# Nanobody mutations at the interface with YoeB

The target is endoribonuclease YoeB from Selenomonas: MKVDNIVFTPESKSDLEYWRSIQAWKTMDRIKALIQDTVQNGYGGIGKPEPLKEKRFQGSWSKRINKEHRLIFRIRNNTLEIVSCRTHYGR

The starting nanobody, numbered sequentially along its chain, is: QVQLVETGGGLVQPGGSLRLSCTASGFFYISIKETWYRQAPGKQRELVAVIRFSGGSTNYTDSVRGRFTISRDNTKNMVYLQMNSLKPEDTAVYYCNVNPEGSWGQGTQVTVSS

The two are predicted to dock like this:
Amino acid sequence: MKVDNIVFTPESKSDLEYWRSIQAWKTMDRIKALIQDTVQNGYGGIGKPEPLKEKRFQGSWSKRINKEHRLIFRIRNNTLEIVSCRTHYGR
Amino acid sequence: QVQLVETGGGLVQPGGSLRLSCTASGFFYISIKETWYRQAPGKQRELVAVIRFSGGSTNYTDSVRGRFTISRDNTKNMVYLQMNSLKPEDTAVYYCNVNPEGSWGQGTQVTVSS
């Protein structure tokens, strides 16, 4: 699986802005590392990757940012789509 | 927004060498593919070299293959273009880019003349 492009959904962009606004630099570094690892390793690699089974996440996987938060993503047509990088309450 | 700065250009004699550098910055910069392009006066901008983060693979346009080497220093977020055996037809402004839709920097002038 080869990743040639990354796109961020509006939700994931909002999540990144949230982390920036509270100066959560360690969290942002972890998110960056997970994304870079995913470019290289796809659905494998670090962060305990798991497929998501709910229909609203069809085709998506998660990787652990920390205890509370997950990176949700999917890969289609050589594009890595970042769906979310902050776990919202009530999941 | 990712900001790109190209450096390392100059005037060099045919057969000489130059090393170009590309520095990328931004609050959330992720590198996936870096490309060097060049544009000679009156010509369209053309692809020169590509390096991909995944697998580190490289590719070159035919006219520079074997003479130019693209490389990446992940610890410094730097991309380089080593240019050897330079020819007058290599004269152009050289630009780096980090995605097909990315911003263009000012470029760096390379002039190969005797």

All structures and outcomes here come from computation, and none from experiment.

## Contacts across the CDR loops

Round 1. In the binder, I32 of CDR1 lies against target V3, D4, N5, I6 and V39, while N99 of CDR3 grazes target N5. How does I32V+N99H compare with the reference, the best design so far?

Prediction: Predicted affinity is about the same, so the starting design remains the reference. Binder V32 loses only target V3, H99 makes no lasting contact, and binder I30 gains target I6. These small shifts may offset each other.

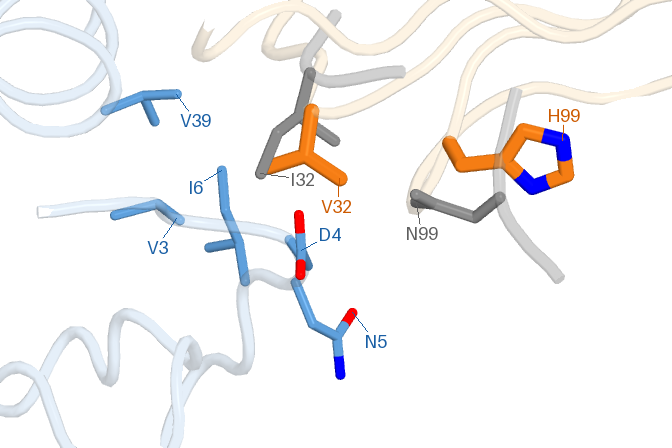
I32V+N99H near target V3, D4, N5, I6 and V39, with old side chains gray, new ones orange and target residues blue. Only one of the repeated predictions is pictured each time, with dashes for its possible hydrogen bonds; only those that persist from model to model count as bonds in the text.

Round 2. In CDR1, binder Y29 brushes target K32, and binder I30 rests on target K32 and I35. What does Y29S+I30T do?

Prediction: The pair is predicted to weaken binding and is dropped. The variant cannot be placed reliably on the target. Two small polar side chains probably supply too little nonpolar surface, though their effects cannot be separated.

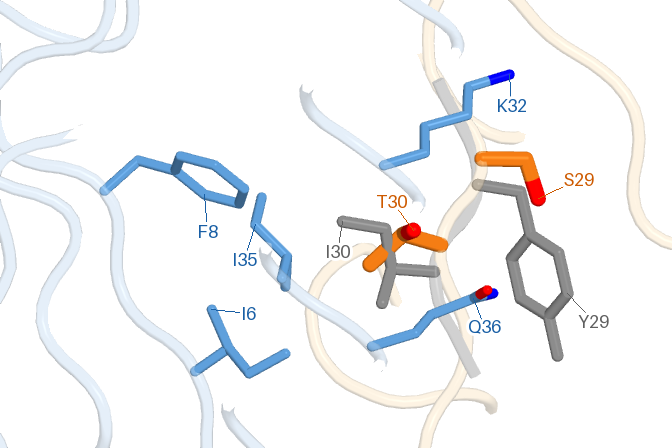
Y29S+I30T near target I6, F8, K32, I35 and Q36.

Round 3. Binder N99 only skims target N5. What follows from N99I?

Prediction: The mutation is expected to make little difference and is not kept. Binder I99 just reaches target D4 and N5. This position seems too peripheral for a hydrophobic side chain to bury much surface.

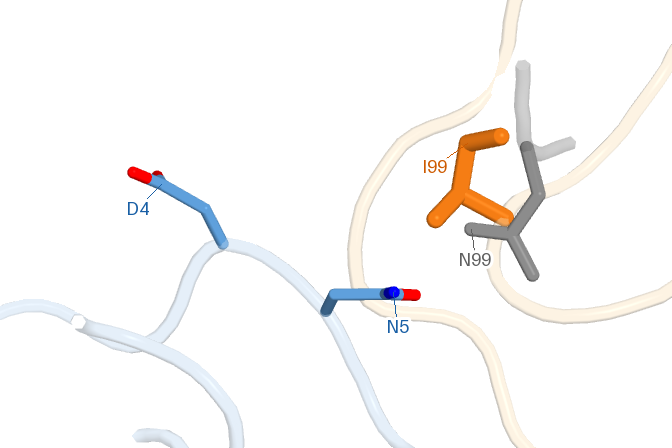
N99I beside target D4 and N5.

Round 4. Binder S54, in CDR2, sits against target V39 and hydrogen-bonds to its backbone. How does S54T fare?

Prediction: It is an equally good predicted binder, and the reference stands. Binder T54 keeps the hydrogen bond but loses the packing against target V39. Both side chains carry a hydroxyl, which may explain the tolerance.

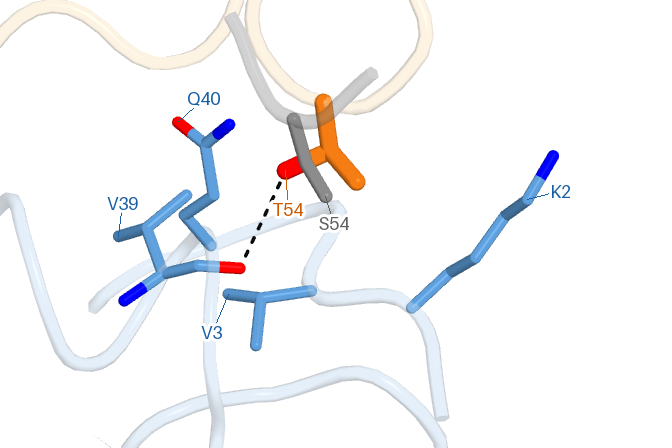
S54T near target K2, V3, V39 and Q40.

Round 5. Binder F28, in CDR1, nestles among target F8, L16, M28, I31, K32 and I35, while E101 in CDR3 has no regular partner. What is the effect of F28S+E101Y?

Prediction: Predicted affinity is lower, and neither mutation is kept. No dependable binding pose emerges. Removing an aromatic ring from a largely hydrophobic pocket is the likelier cause, but this round does not isolate it.

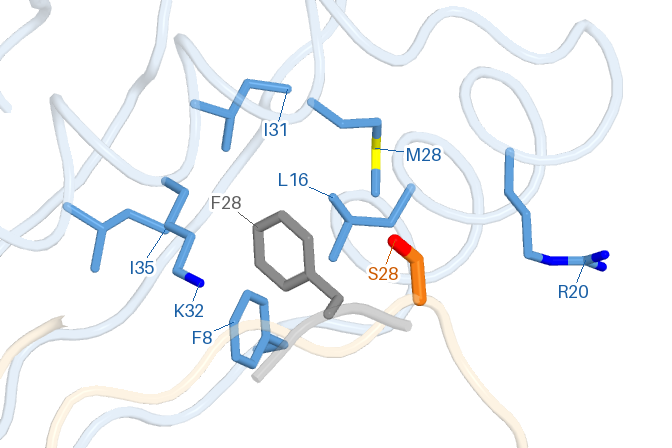
F28S among target F8, L16, R20, M28, I31, K32 and I35.

## CDR2 and the target helix around V39

Round 6. The ring of binder F53 lies on target Q36 and Q40. What happens with F53I?

Prediction: It is predicted to strengthen binding greatly and becomes the reference. Binder I53 trades target Q36 for V39 and keeps Q40. Binder Y29, I30 and S54 gain packing with target K32, I6 and K2, respectively, while binder F28 loses target I35 and binder I32 loses target N5. A compact, branched side chain probably suits the nonpolar V39 better than a ring, letting both loops resettle.

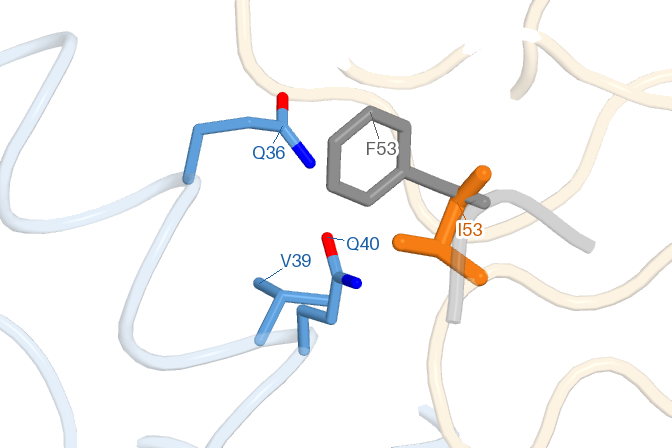
F53I beside target Q36, V39 and Q40.

Round 7. Binder G56, in CDR2, has no consistent contact with the target. What does G56N bring?

Prediction: The mutation is expected to hurt and is discarded. Binder N56 only grazes target Q40, and binder S54 loses its hydrogen bond to the target V39 backbone. Glycine may permit a loop shape that asparagine disturbs.

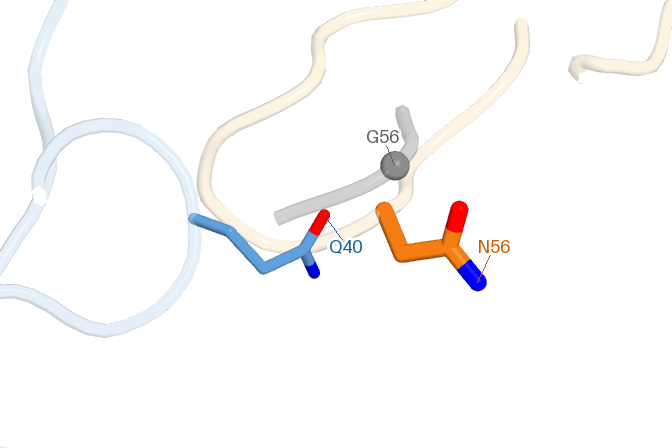
G56N near target Q40.

Round 8. Binder I53 touches target V39 and Q40, and G56 has no partner. How does I53L+G56N compare?

Prediction: This is a much poorer predicted binder, so the reference holds. Binder L53 adds target Q36, and N56 hydrogen-bonds to target Q40. CDR1 gains some packing, but binder F27 loses target W25, Y29 loses target K32, and S31 loses its backbone hydrogen bond to target Q36. The drop exceeds that of G56N alone, suggesting that leucine's shape adds to the cost.

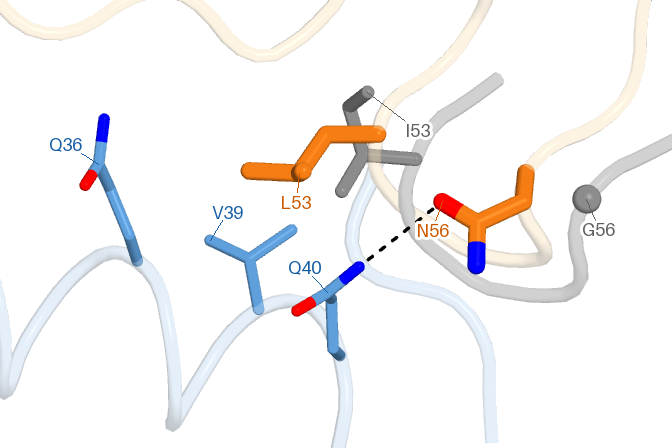
I53L+G56N beside target Q36, V39 and Q40.

## CDR1 and its neighbors

Round 9. Binder I32 now contacts target D4, I6 and V39. What does I32L do?

Prediction: Predicted affinity stays about level, and the mutation is set aside. Binder L32 touches target N5 and V39, while binder S54 and N74 gain packing with target V39 and Q40, respectively. The salt bridge from binder R52 to target D4 disappears. The gains and losses may cancel.

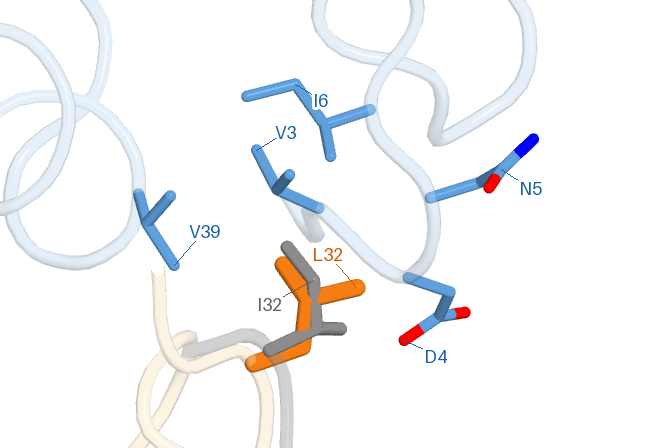
I32L near target V3, D4, N5, I6 and V39.

Round 10. Binder Y29 leans on target K32. What is the outcome of Y29L?

Prediction: It is predicted to weaken binding sharply and is not kept. Binder L29 hardly reaches target K32. Despite a few new contacts elsewhere, binder F27 loses target W25, I30 loses target I6, and S31 loses its backbone bond to target Q36. Tyrosine's broad ring may cover the lysine's carbon chain and support CDR1 in a way leucine cannot.

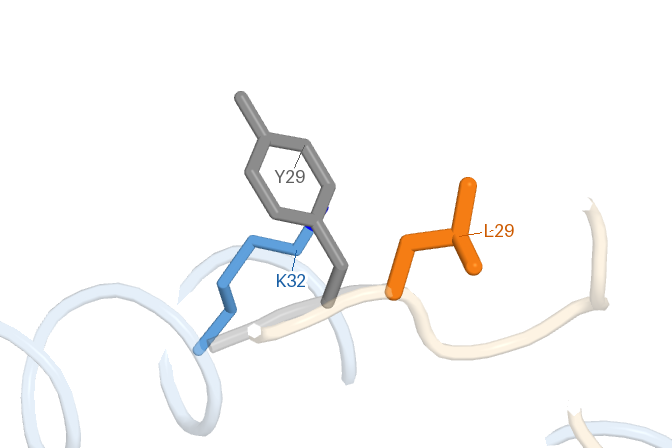
Y29L beside target K32.

Round 11. Binder S31 makes a backbone hydrogen bond with target Q36. How does S31V fare?

Prediction: The mutation is expected to help and joins F53I in the reference. Binder V31 keeps the bond, and binder F28 loses target F8. These contacts do not explain the gain, though valine's branching might steady the loop.

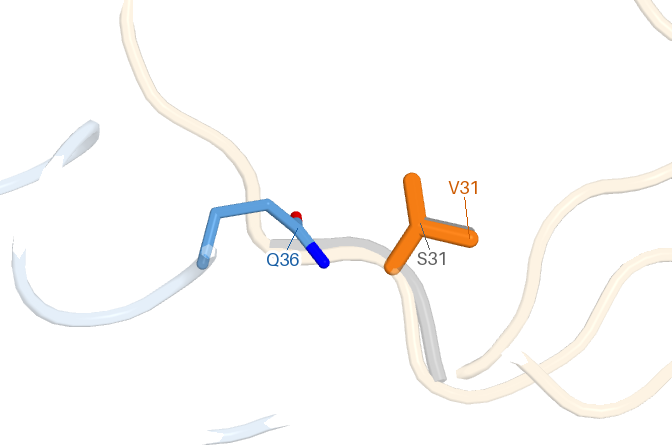
S31V beside target Q36.

Round 12. Binder F28 sits among target L16, M28, I31 and K32. What follows from F28I?

Prediction: Predicted affinity is far lower, and phenylalanine stays. Binder I28 holds no stable contact with the target. Hydrophobicity alone seems insufficient here, and the pocket probably needs the reach and flat shape of the ring.

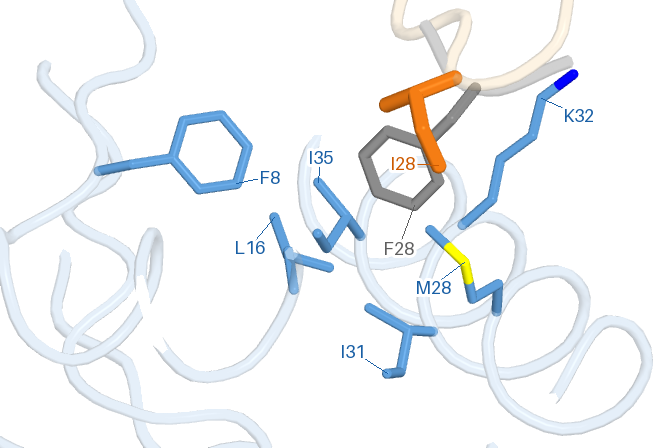
F28I near target F8, L16, M28, I31, K32 and I35.

Round 13. Binder I32 touches target D4, I6 and V39, and P100 of CDR3 rests on target I6. What does I32L+P100D do?

Prediction: The variant is a better predicted binder, and both mutations enter the reference. Binder L32 contacts target N5, I6 and V39, while D100 has no lasting partner. Binder F27 gains target R20 and S54 gains target V39, though Y29 loosens from target K32. Alone, I32L makes little difference in round 9, but that design lacks S31V, so neither mutation can take sole credit. Together they may let the loops seat more closely.

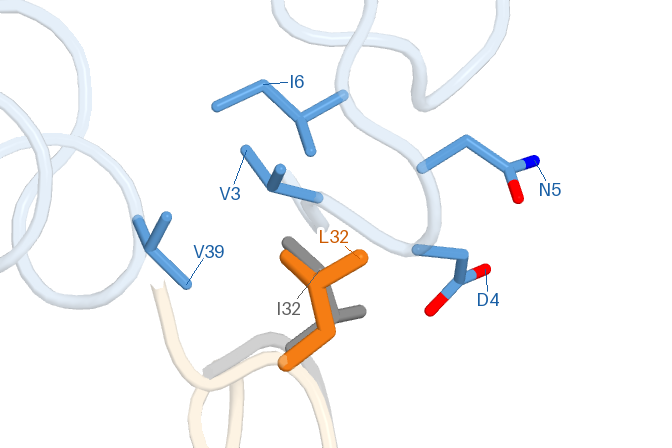
I32L near target V3, D4, N5, I6 and V39.

Round 14. Binder Y29 now brushes target K32 and Q36, and binder I30 lies on target I6, K32 and I35. How does Y29D+I30L compare?

Prediction: The pair is expected to hurt badly and is dropped. Its position on the target is too uncertain to assign contacts. Aspartate could in principle pair with target K32, but the lost ring, the altered branching at binder position 30, or both may matter more.

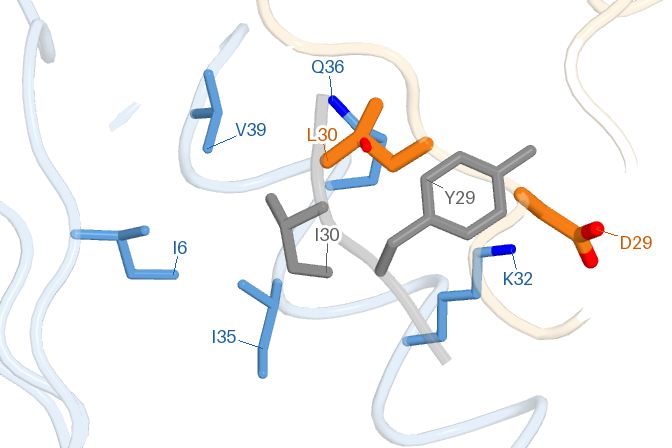
Y29D+I30L, laid onto the earlier design's pose, near target I6, K32, I35, Q36 and V39.

Round 15. Binder F28 still lies against target L16, M28, I31 and K32. What happens with F28D?

Prediction: It is predicted to weaken binding severely, leaving the reference unchanged. Binder D28 only skims target R20 and M28, although binder Y29 regains target K32. A short, charged side chain is costly to bury and probably leaves the pocket empty, a loss the nearby positive charges do not repay.

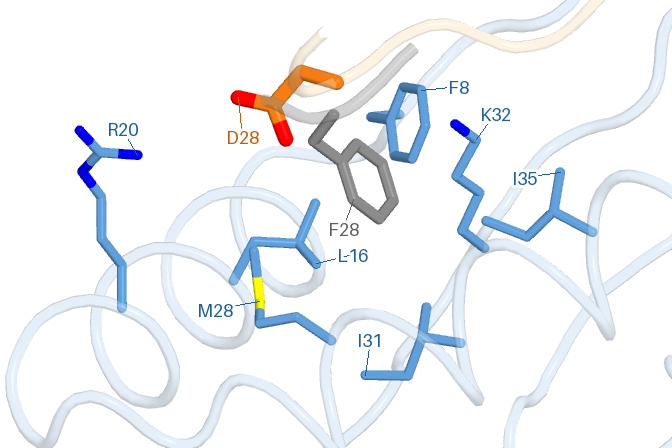
F28D near target F8, L16, R20, M28, I31, K32 and I35.

## CDR1 and CDR2 side by side

Round 16. Binder I30 covers target I6, K32 and I35, while R52 in CDR2 forms a salt bridge with target D4. What is the effect of I30S+R52S?

Prediction: Predicted affinity is much lower, and both mutations are discarded. The variant finds no reliable pose. The serines remove both a hydrophobic side chain and a charge partner. Round 9 loses the salt bridge without an overall cost, which hints at position 30 but does not establish it.

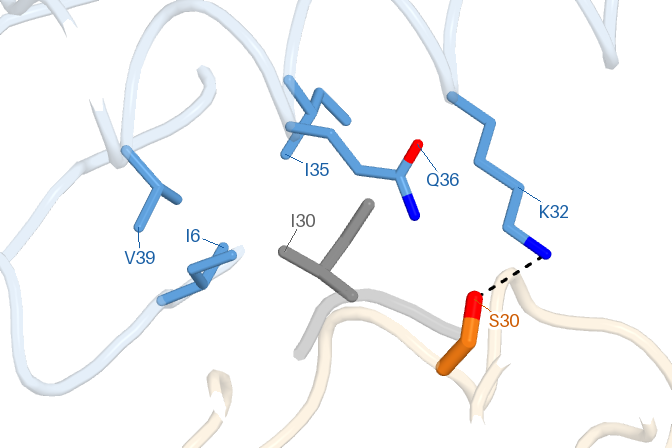
I30S near target I6, K32, I35, Q36 and V39.

Round 17. Binder Y29 lightly touches target K32 and Q36. What does Y29N bring?

Prediction: This is a poorer predicted binder, so tyrosine remains. Binder N29 hydrogen-bonds to target K32, and binder F28 regains target F8 and I35. The new contacts do not account for the decline. As with leucine, the missing ring may matter to the loop's shape.

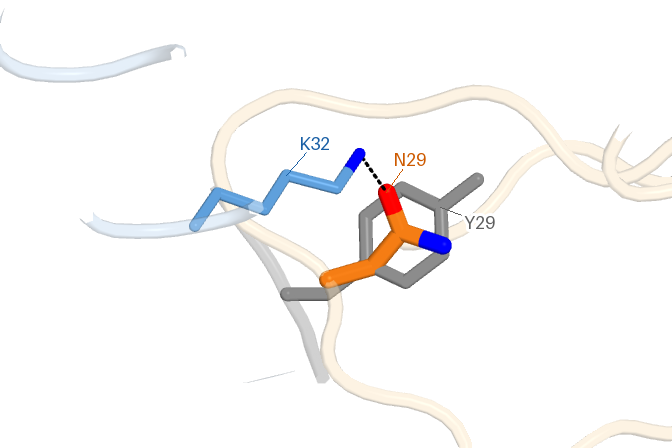
Y29N beside target K32.

Round 18. Binder I53 rests against target V39 and Q40. How does I53G fare?

Prediction: The mutation is expected to hurt and is not adopted. Binder G53 makes only faint contact with those residues, and binder S54 loses its packing against target V39. With phenylalanine also less favored, this site seems to want a medium-sized, branched side chain.

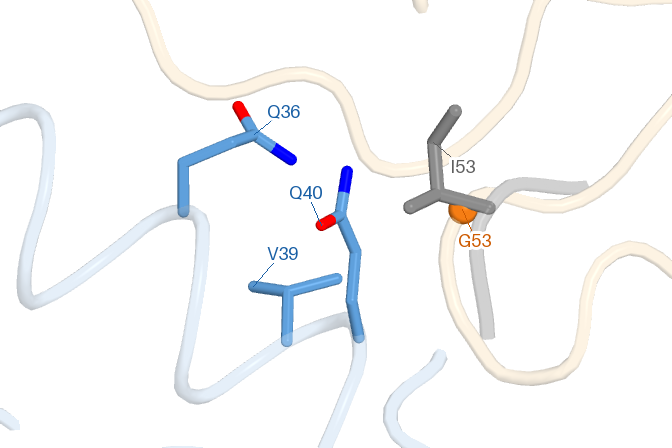
I53G beside target Q36, V39 and Q40.

Round 19. Binder F28 contacts target L16, M28, I31 and K32, and binder V31 has a backbone hydrogen bond with target Q36. What does F28A+V31M do?

Prediction: Predicted affinity is far lower, and the reference is retained. No trustworthy pose is found. Alanine probably leaves the pocket unfilled, consistent with the other replacements of binder F28, but methionine's share is unknown.

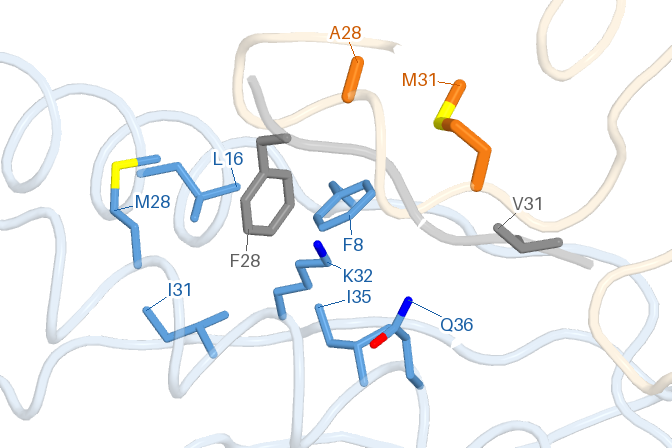
F28A+V31M near target F8, L16, M28, I31, K32, I35 and Q36.

## What this target wants from a binder

The best design comes from round 13 and carries S31V+I32L+F53I+P100D. It is a far better predicted binder than the start, with a confidently modelled interface.

Its sequence is: QVQLVETGGGLVQPGGSLRLSCTASGFFYIVLKETWYRQAPGKQRELVAVIRISGGSTNYTDSVRGRFTISRDNTKNMVYLQMNSLKPEDTAVYYCNVNDEGSWGQGTQVTVSS

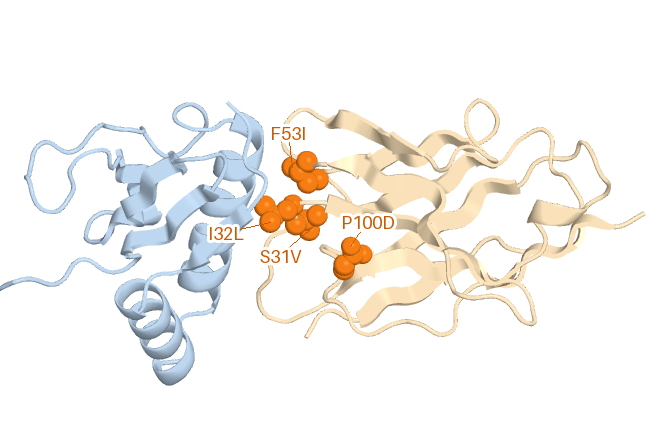
The whole final complex, with the target pale blue, the binder pale orange and side chains that differ from the start as orange spheres.

The predictions favor an interface carried by CDR1 and CDR2. In CDR1, they favor phenylalanine at binder position 28, reaching target L16, M28, I31 and K32, and tyrosine at 29 despite its light contact. Binder F27, never varied, covers target R20, W25 and M28. Binder I30 covers target I6, K32 and I35, and every variant that replaces it fares worse, though each has a second mutation. Valine is preferred to serine at binder position 31, whose backbone bonds to target Q36. Position 32 accepts branched hydrophobic residues, with leucine favored in combination with D100.

In CDR2, the predictions favor isoleucine at binder position 53, against target V39 and Q40, a small hydroxyl-bearing residue at 54 near the target backbone, and glycine at 56. Binder R52 complements target D4, although its value is never tested alone.

The predictions argue against removing the rings at binder positions 28 and 29, burying charge at 28, and placing a bulky ring or glycine at 53. They also warn against trading side-chain fit or loop shape for an extra hydrogen bond.